Designing a nanobody against a Thermoprotei RNA-binding protein

The target is an RNA-binding protein from Thermoprotei: MSEPVIIRIGKKGITNSLLNELKEVLKKRKIVKVKLLRNFRETYEIDRWKVADLLSKKLGAKVVEIRGFTIILRQTKERVSTPLKDRNRKFQQ

The starting nanobody, numbered sequentially along its chain: QVQLQESGGGSVQAGGSLRLSCVASGSPLSEYTVDWYRQAPGKQRELVAGIRNNGRANYGDFVKGRFTISRDNAKNTVYLQMDSLKPEDTAVYYCAAWKLDDYGDDYTYWGHGTQVTVSS

A model of the two together, with the target as the first chain:
Amino acid sequence: MSEPVIIRIGKKGITNSLLNELKEVLKKRKIVKVKLLRNFRETYEIDRWKVADLLSKKLGAKVVEIRGFTIILRQTKERVSTPLKDRNRKFQQ
Amino acid sequence: QVQLQESGGGSVQAGGSLRLSCVASGSPLSEYTVDWYRQAPGKQRELVAGIRNNGRANYGDFVKGRFTISRDNAKNTVYLQMDSLKPEDTAVYYCAAWKLDDYGDDYTYWGHGTQVTVSS
Repeated sequence: MSEPVIIRIGKKGITNSLLNELKEVLKKRKIVKVKLLRNFRETYEIDRWKVADLLSKKLGAKVVEIRGFTIILRQTKERVSTPLKDRNRKFQQ
Repeated sequence: QVQLQESGGGSVQAGGSLRLSCVASGSPLSEYTVDWYRQAPGKQRELVAGIRNNGRANYGDFVKGRFTISRDNAKNTVYLQMDSLKPEDTAVYYCAAWKLDDYGDDYTYWGHGTQVTVSS
């Protein structure tokens, strides 16, 4: 297995475009590393567990580990459909 | 380079308390985010609590206000006060120090771990 793809979250936060990109990576690669950049962390006063939980629910993915400011997600066997519209408002500008 | 050493683990009955210490040498912990992780046999390692270099603390939801992380920069030490312990808290607890440089590279140092055992 090659190294997981890294997707970075910056000052734009968690957009629908980012979520769609993450879904595609998980579909193809089964695992993704999400790195929370400094400008995201500073802009949103982030809570790593709440970001991980949000991503897990929106993507139907399992949180494998939170390592510093990197969240490792893996595709589950069962997909969980979650409305995206209102849930990521607090992590967007 | 940072060397980390955990202490304060042990055996307690459910409802009891323990205070873990993470003492550093080599560099000031004040430059780092310091996290506590735990790993039970056969389970994935999980992040329990973290304290940033600015003193801001964050906790996993499973903690439910039972644990408190704190920093004493004069002693180059981070503590994890664990109250209302449950058998589910049984694990090896590790401290880790994280720093991200200007190039986005992660510098991470781990302690050796301290066993916490909570009996019912």

All structures and binding changes here are computed predictions, not experimental observations.

Do R56G in CDR2 and D102L in CDR3 leave predicted binding better or worse? Worse. The binder's R56 and D102 only graze the target, at E45 and R38 respectively, yet the mutant cannot be placed with confidence. Each substitution removes a charge near an opposite one, which may matter, but their effects can't be separated. The starting sequence remains the working design.

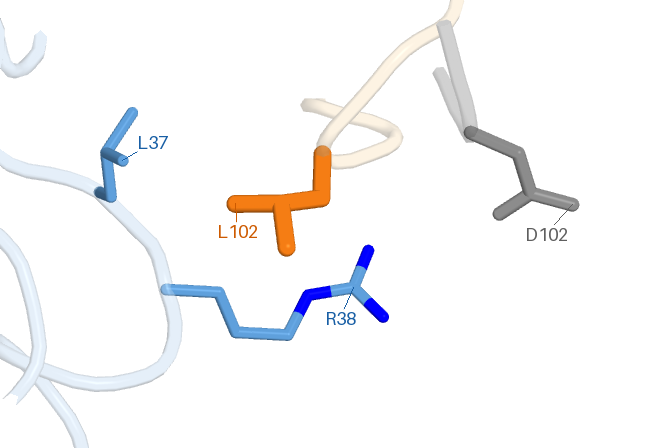
D102L near target L37 and R38, laid onto the earlier pose, with the old side chain gray, the new one orange and target residues blue. In every panel, a dashed line is a polar contact in that particular model; the text goes by what most predictions agree on, which may be fewer bonds.

How does R52I, in CDR2, change predicted binding? It leaves it about as is. The arginine rests against the target's F69, while the isoleucine finds no lasting partner, and the binder's L47 loses a backbone hydrogen bond to target W49. Neither contact seems decisive here, and R52 stays.

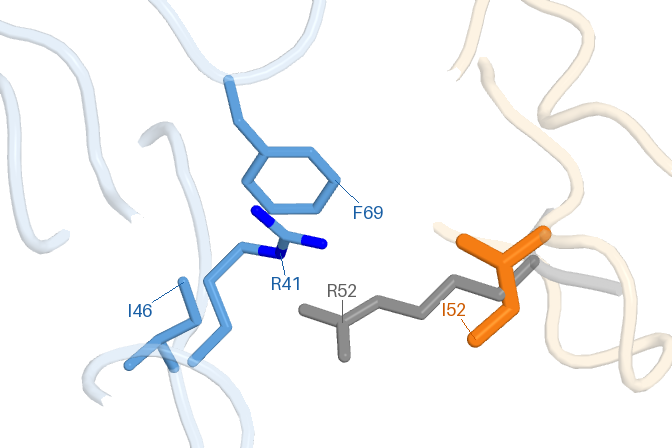
R52I with target R41, I46 and F69.

If R52T were built, would it be expected to beat the working design? Probably not; they would be even. Threonine also lets go of target F69, and the same L47 backbone bond disappears. Position 52 apparently accepts a shorter side chain, polar or greasy, without gaining from it. The substitution is not kept.

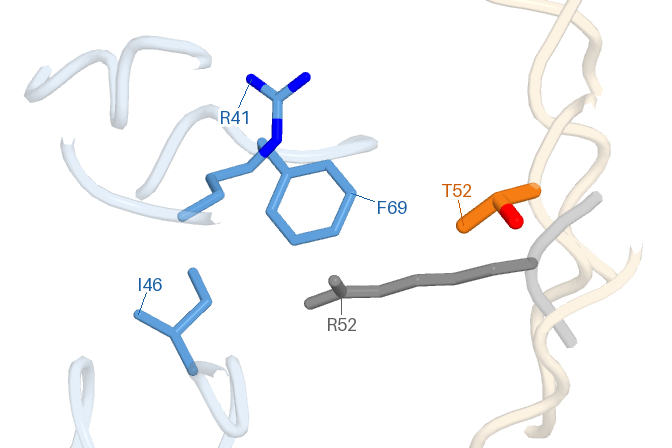
R52T with target R41, I46 and F69.

Is it true that G104H with D106F, both in CDR3, lowers predicted binding? Yes, by a lot. In the working design, the backbone of G104 hydrogen-bonds to the target's K35, and D106 lies at the edge of K35 and T70. The mutant has no reliable pose. Glycine allows tight turns and aspartate suits a positive surface, so either ring could be the problem. Both are dropped.

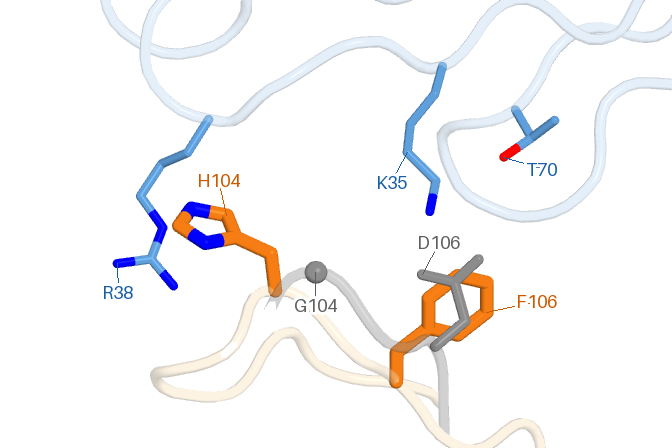
G104H and D106F laid onto the earlier pose, with target K35, R38 and T70.

Does L100P, in CDR3, weaken or strengthen predicted binding? It strengthens it. The leucine only skims target R38 and R41, whereas the proline settles against F69. The binder also gains a hydrogen bond from N58 to target R48, a backbone hydrogen bond from Y103 to R8, and a salt bridge from D105 to K35. Proline restricts the backbone, so it may hold the loop in a shape that fits this surface. This mutant becomes the working design.

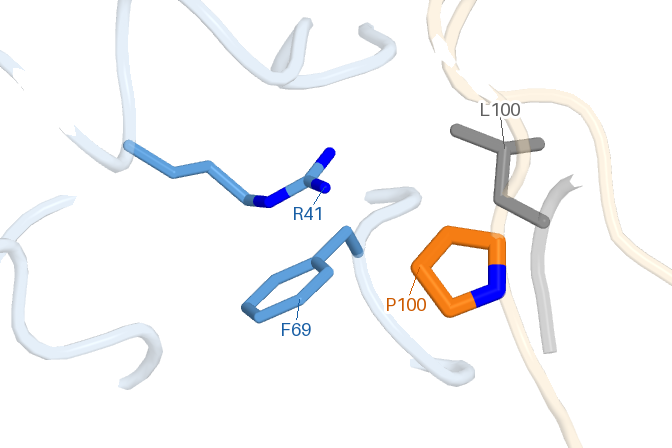
L100P with target R41 and F69.

Is predicted binding better or worse with D105E, further along CDR3? Neither; it looks about equal. The aspartate forms salt bridges with target R8 and K35, which the longer glutamate fails to keep. The binder's N58, Y103 and W110 lose contacts too, but its D101 now hydrogen-bonds to target K35, and its D102 engages the R38 backbone and the charge of R41. The loop seems to trade one set of basic partners for another. D105 stays.

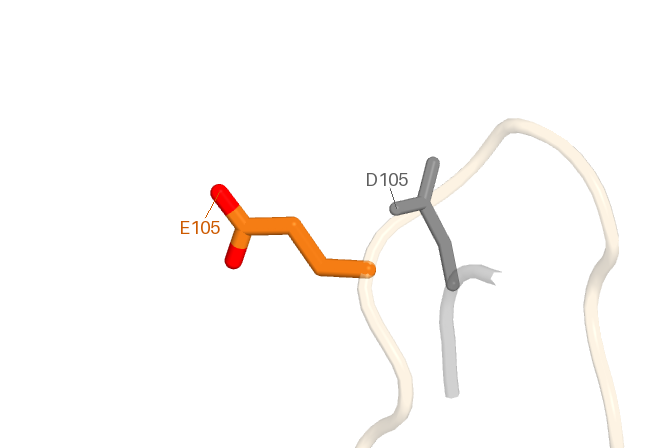
D105E, with the old binder laid onto the new pose and no target residue close enough to draw.

What does Y59F, in CDR2, do to predicted binding? Very little. Either ring only brushes the target's W49, so the tyrosine hydroxyl appears to add nothing to the interface. The working design keeps Y59.

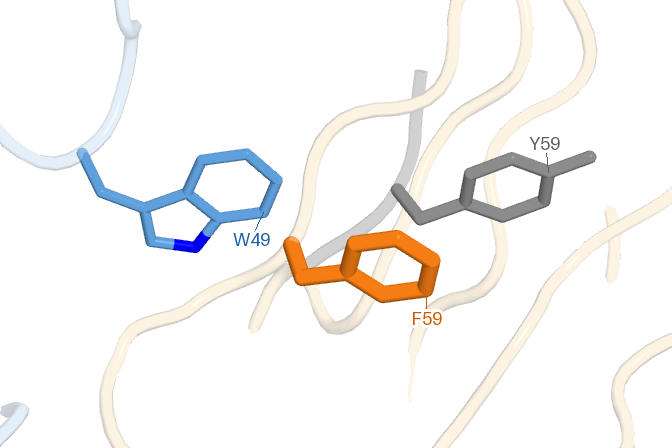
Y59F beside target W49.

Would a D35E mutant be expected to outdo the working design? Probably not; it would fall far short. The binder's D35, in CDR1, makes a salt bridge with R48 on a target helix, and with glutamate no convincing complex emerges. The charge is unchanged, which points to length: one more methylene may leave no room to form the same pair. D35 is retained.

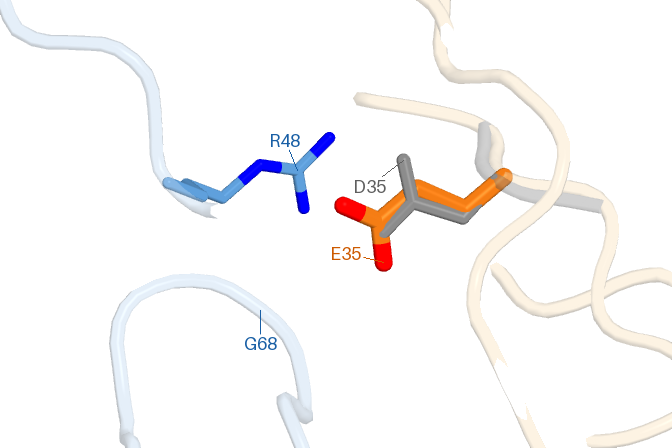
D35E laid onto the earlier pose, with target R48 and G68.

Is it true that N58F, in CDR2, makes the modelled binding weaker? Yes, much weaker. The asparagine hydrogen-bonds to target R48 and sits against W49, while the mutant has no trustworthy placement. An aromatic ring might seem a natural partner for tryptophan, but phenylalanine is probably too bulky here, and it cannot make that hydrogen bond. It is discarded.

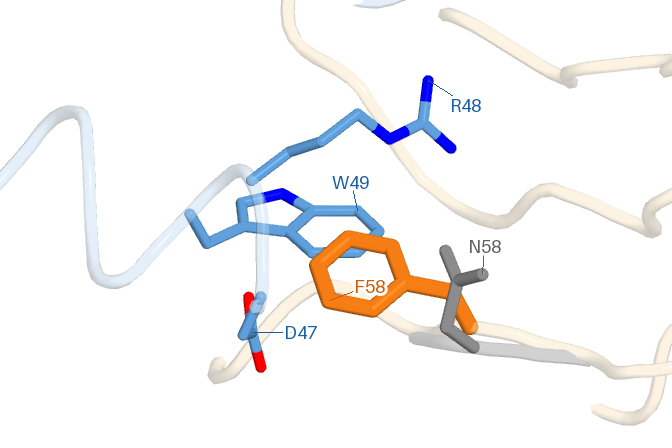
N58F laid onto the earlier pose, with target D47, R48 and W49.

Do R52W in CDR2 and D105Y in CDR3 together weaken or strengthen predicted binding? They weaken it. The tryptophan does lean on target F69, which the arginine now scarcely reaches. But the tyrosine gives up the salt bridges to target R8 and K35, and the binder's N58 loses its bond to R48. D105E shed those contacts without a penalty, so the lost charge or the added bulk at either position may be responsible. Neither substitution is kept.

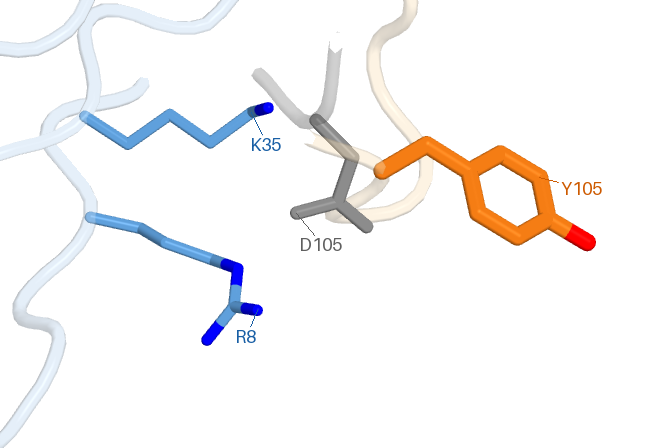
D105Y with target R8 and K35.

Does T108I, in CDR3, leave predicted binding better or worse? Better. The threonine hardly meets target R67, while the isoleucine packs against it, and the binder's D106 gains a hydrogen bond to the backbone of target F69. An arginine has a hydrocarbon stem beneath its charged tip, which plausibly suits a nonpolar neighbour. T108I joins L100P in the working design.

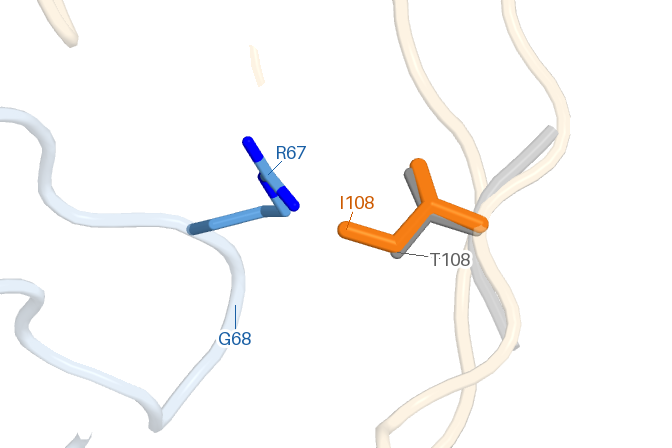
T108I with target R67 and G68.

How does I108Y change predicted binding? It erodes it. The tyrosine packs against target R67 and G68 and hydrogen-bonds to their backbone, but the binder's framework residue Y37 loses its hydrogen bond to the backbone of target I66. The larger ring may make its own contacts at the cost of shifting the rest of the interface. I108 stays.

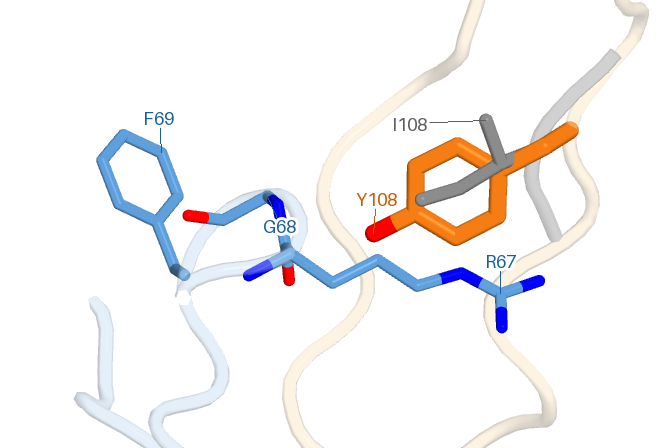
I108Y with target R67, G68 and F69.

Would R52T with N58S, both in CDR2, be expected to beat the working design? Most likely, yes. The contacts don't explain why: position 52 has no stable partner before or after, and serine lies against target W49 just as asparagine does, its bond to R48 already gone. R52T alone is neutral in the starting design, which hints at the serine, but the background differs and N58S is not tested alone. Both are carried forward.

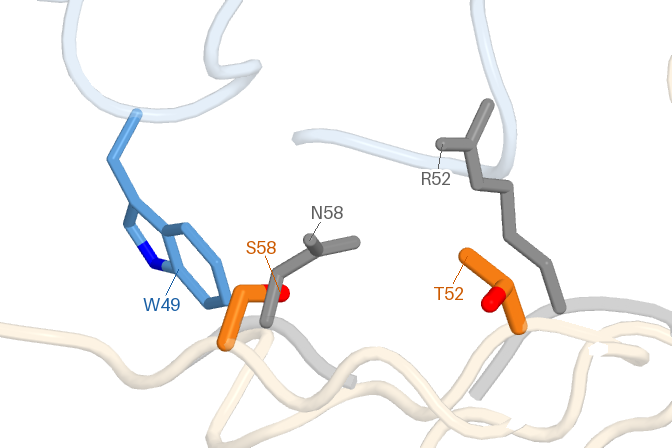
N58S and R52T, with target W49.

Is it true that D106V, in CDR3, costs predicted binding? Yes, heavily. The aspartate hydrogen-bonds to the backbone of target F69, which a valine side chain cannot do, and the mutant has no dependable pose. Together with the earlier pair containing D106F, this suggests that the position needs a polar, perhaps acidic, group. D106 remains.

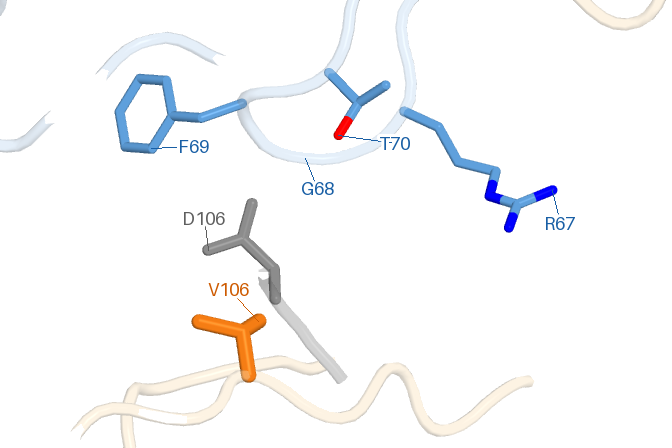
D106V laid onto the earlier pose, with target R67, G68, F69 and T70.

Do Y103K and I108G, both in CDR3, weaken or strengthen predicted binding? Neither; it holds steady. The tyrosine rests on target L37 and bonds through its backbone to R8, whereas the lysine only just reaches K35. Glycine gives up the packing on target R67, and the binder's D105 loses its salt bridge to K35. However, the binder's W98 moves from target F69 to R67, and its D106 pairs with target K33, which may make up the difference. The working design is unchanged.

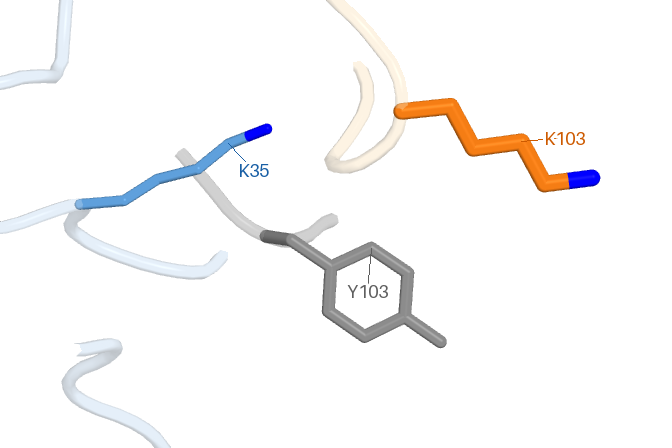
Y103K near target K35, with the old binder laid onto the new pose.

Is predicted binding better or worse with S58H, in CDR2? Worse. Histidine sits against target W49 as serine does, so the contacts alone give no reason. Since phenylalanine also fares badly here, a ring is probably more than this spot can comfortably hold. S58 is kept.

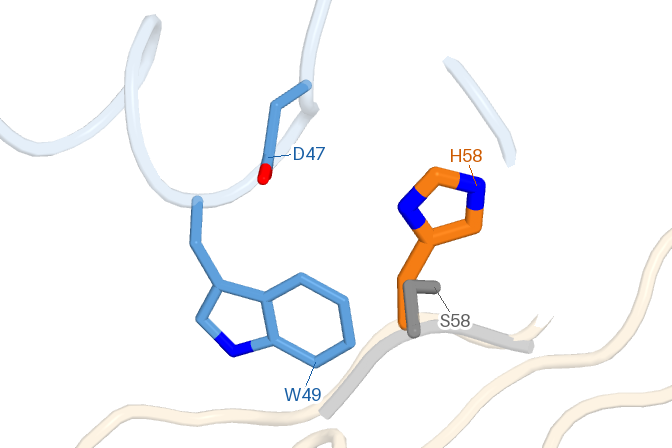
S58H with target D47 and W49.

What does Y103F, in CDR3, do to predicted binding? It leaves it much the same. Phenylalanine keeps both the packing on target L37 and the backbone hydrogen bond to R8, neither of which needs a hydroxyl. The working design keeps Y103.

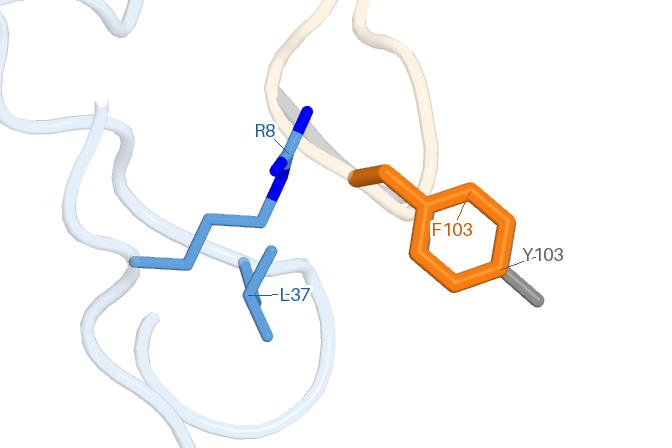
Y103F with target R8 and L37.

The best design overall carries R52T, N58S, L100P and T108I. Its modelled interface is confident, and it is predicted to bind far better than the starting nanobody.

Its sequence is: QVQLQESGGGSVQAGGSLRLSCVASGSPLSEYTVDWYRQAPGKQRELVAGITNNGRASYGDFVKGRFTISRDNAKNTVYLQMDSLKPEDTAVYYCAAWKPDDYGDDYIYWGHGTQVTVSS

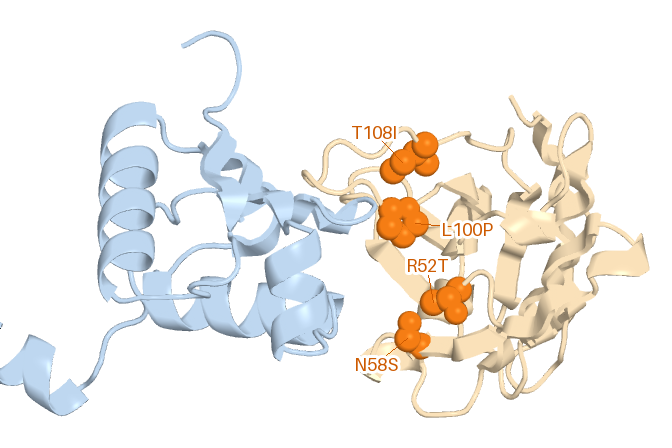
The final complex, with the target pale blue, the binder pale orange and side chains that differ from the start shown as orange spheres.

So what does this target want? The predictions favor a binder that meets its many basic residues with well-placed aspartates. The binder's D35 pairs with target R48, D102 with R38, and D105 with R8 and K35, while D106 bonds to the F69 backbone. D35 and D106 look least forgiving, with large predicted losses from glutamate at the first and valine at the second. Position 105 does tolerate glutamate. G104, whose backbone bonds to target K35 and T70, seems worth preserving, though it is never changed alone.

Around the target's R67, G68 and F69, the predictions favor snug nonpolar packing: proline at binder position 100 and isoleucine at 108, alongside W98 and W110. The framework contributes too, though it goes untested, with the binder's Y37 bonding to the backbone of target I66 and G68, R45 pairing with E65, and L47 lying against R48, W49 and I66. Facing target W49, binder position 58 does best with a small polar residue, serine in company with T52. Positions 59 and 103 take tyrosine or phenylalanine equally well. The predictions argue against rings at 58, tyrosine at 108 and swapping the CDR3 aspartates for hydrophobic residues.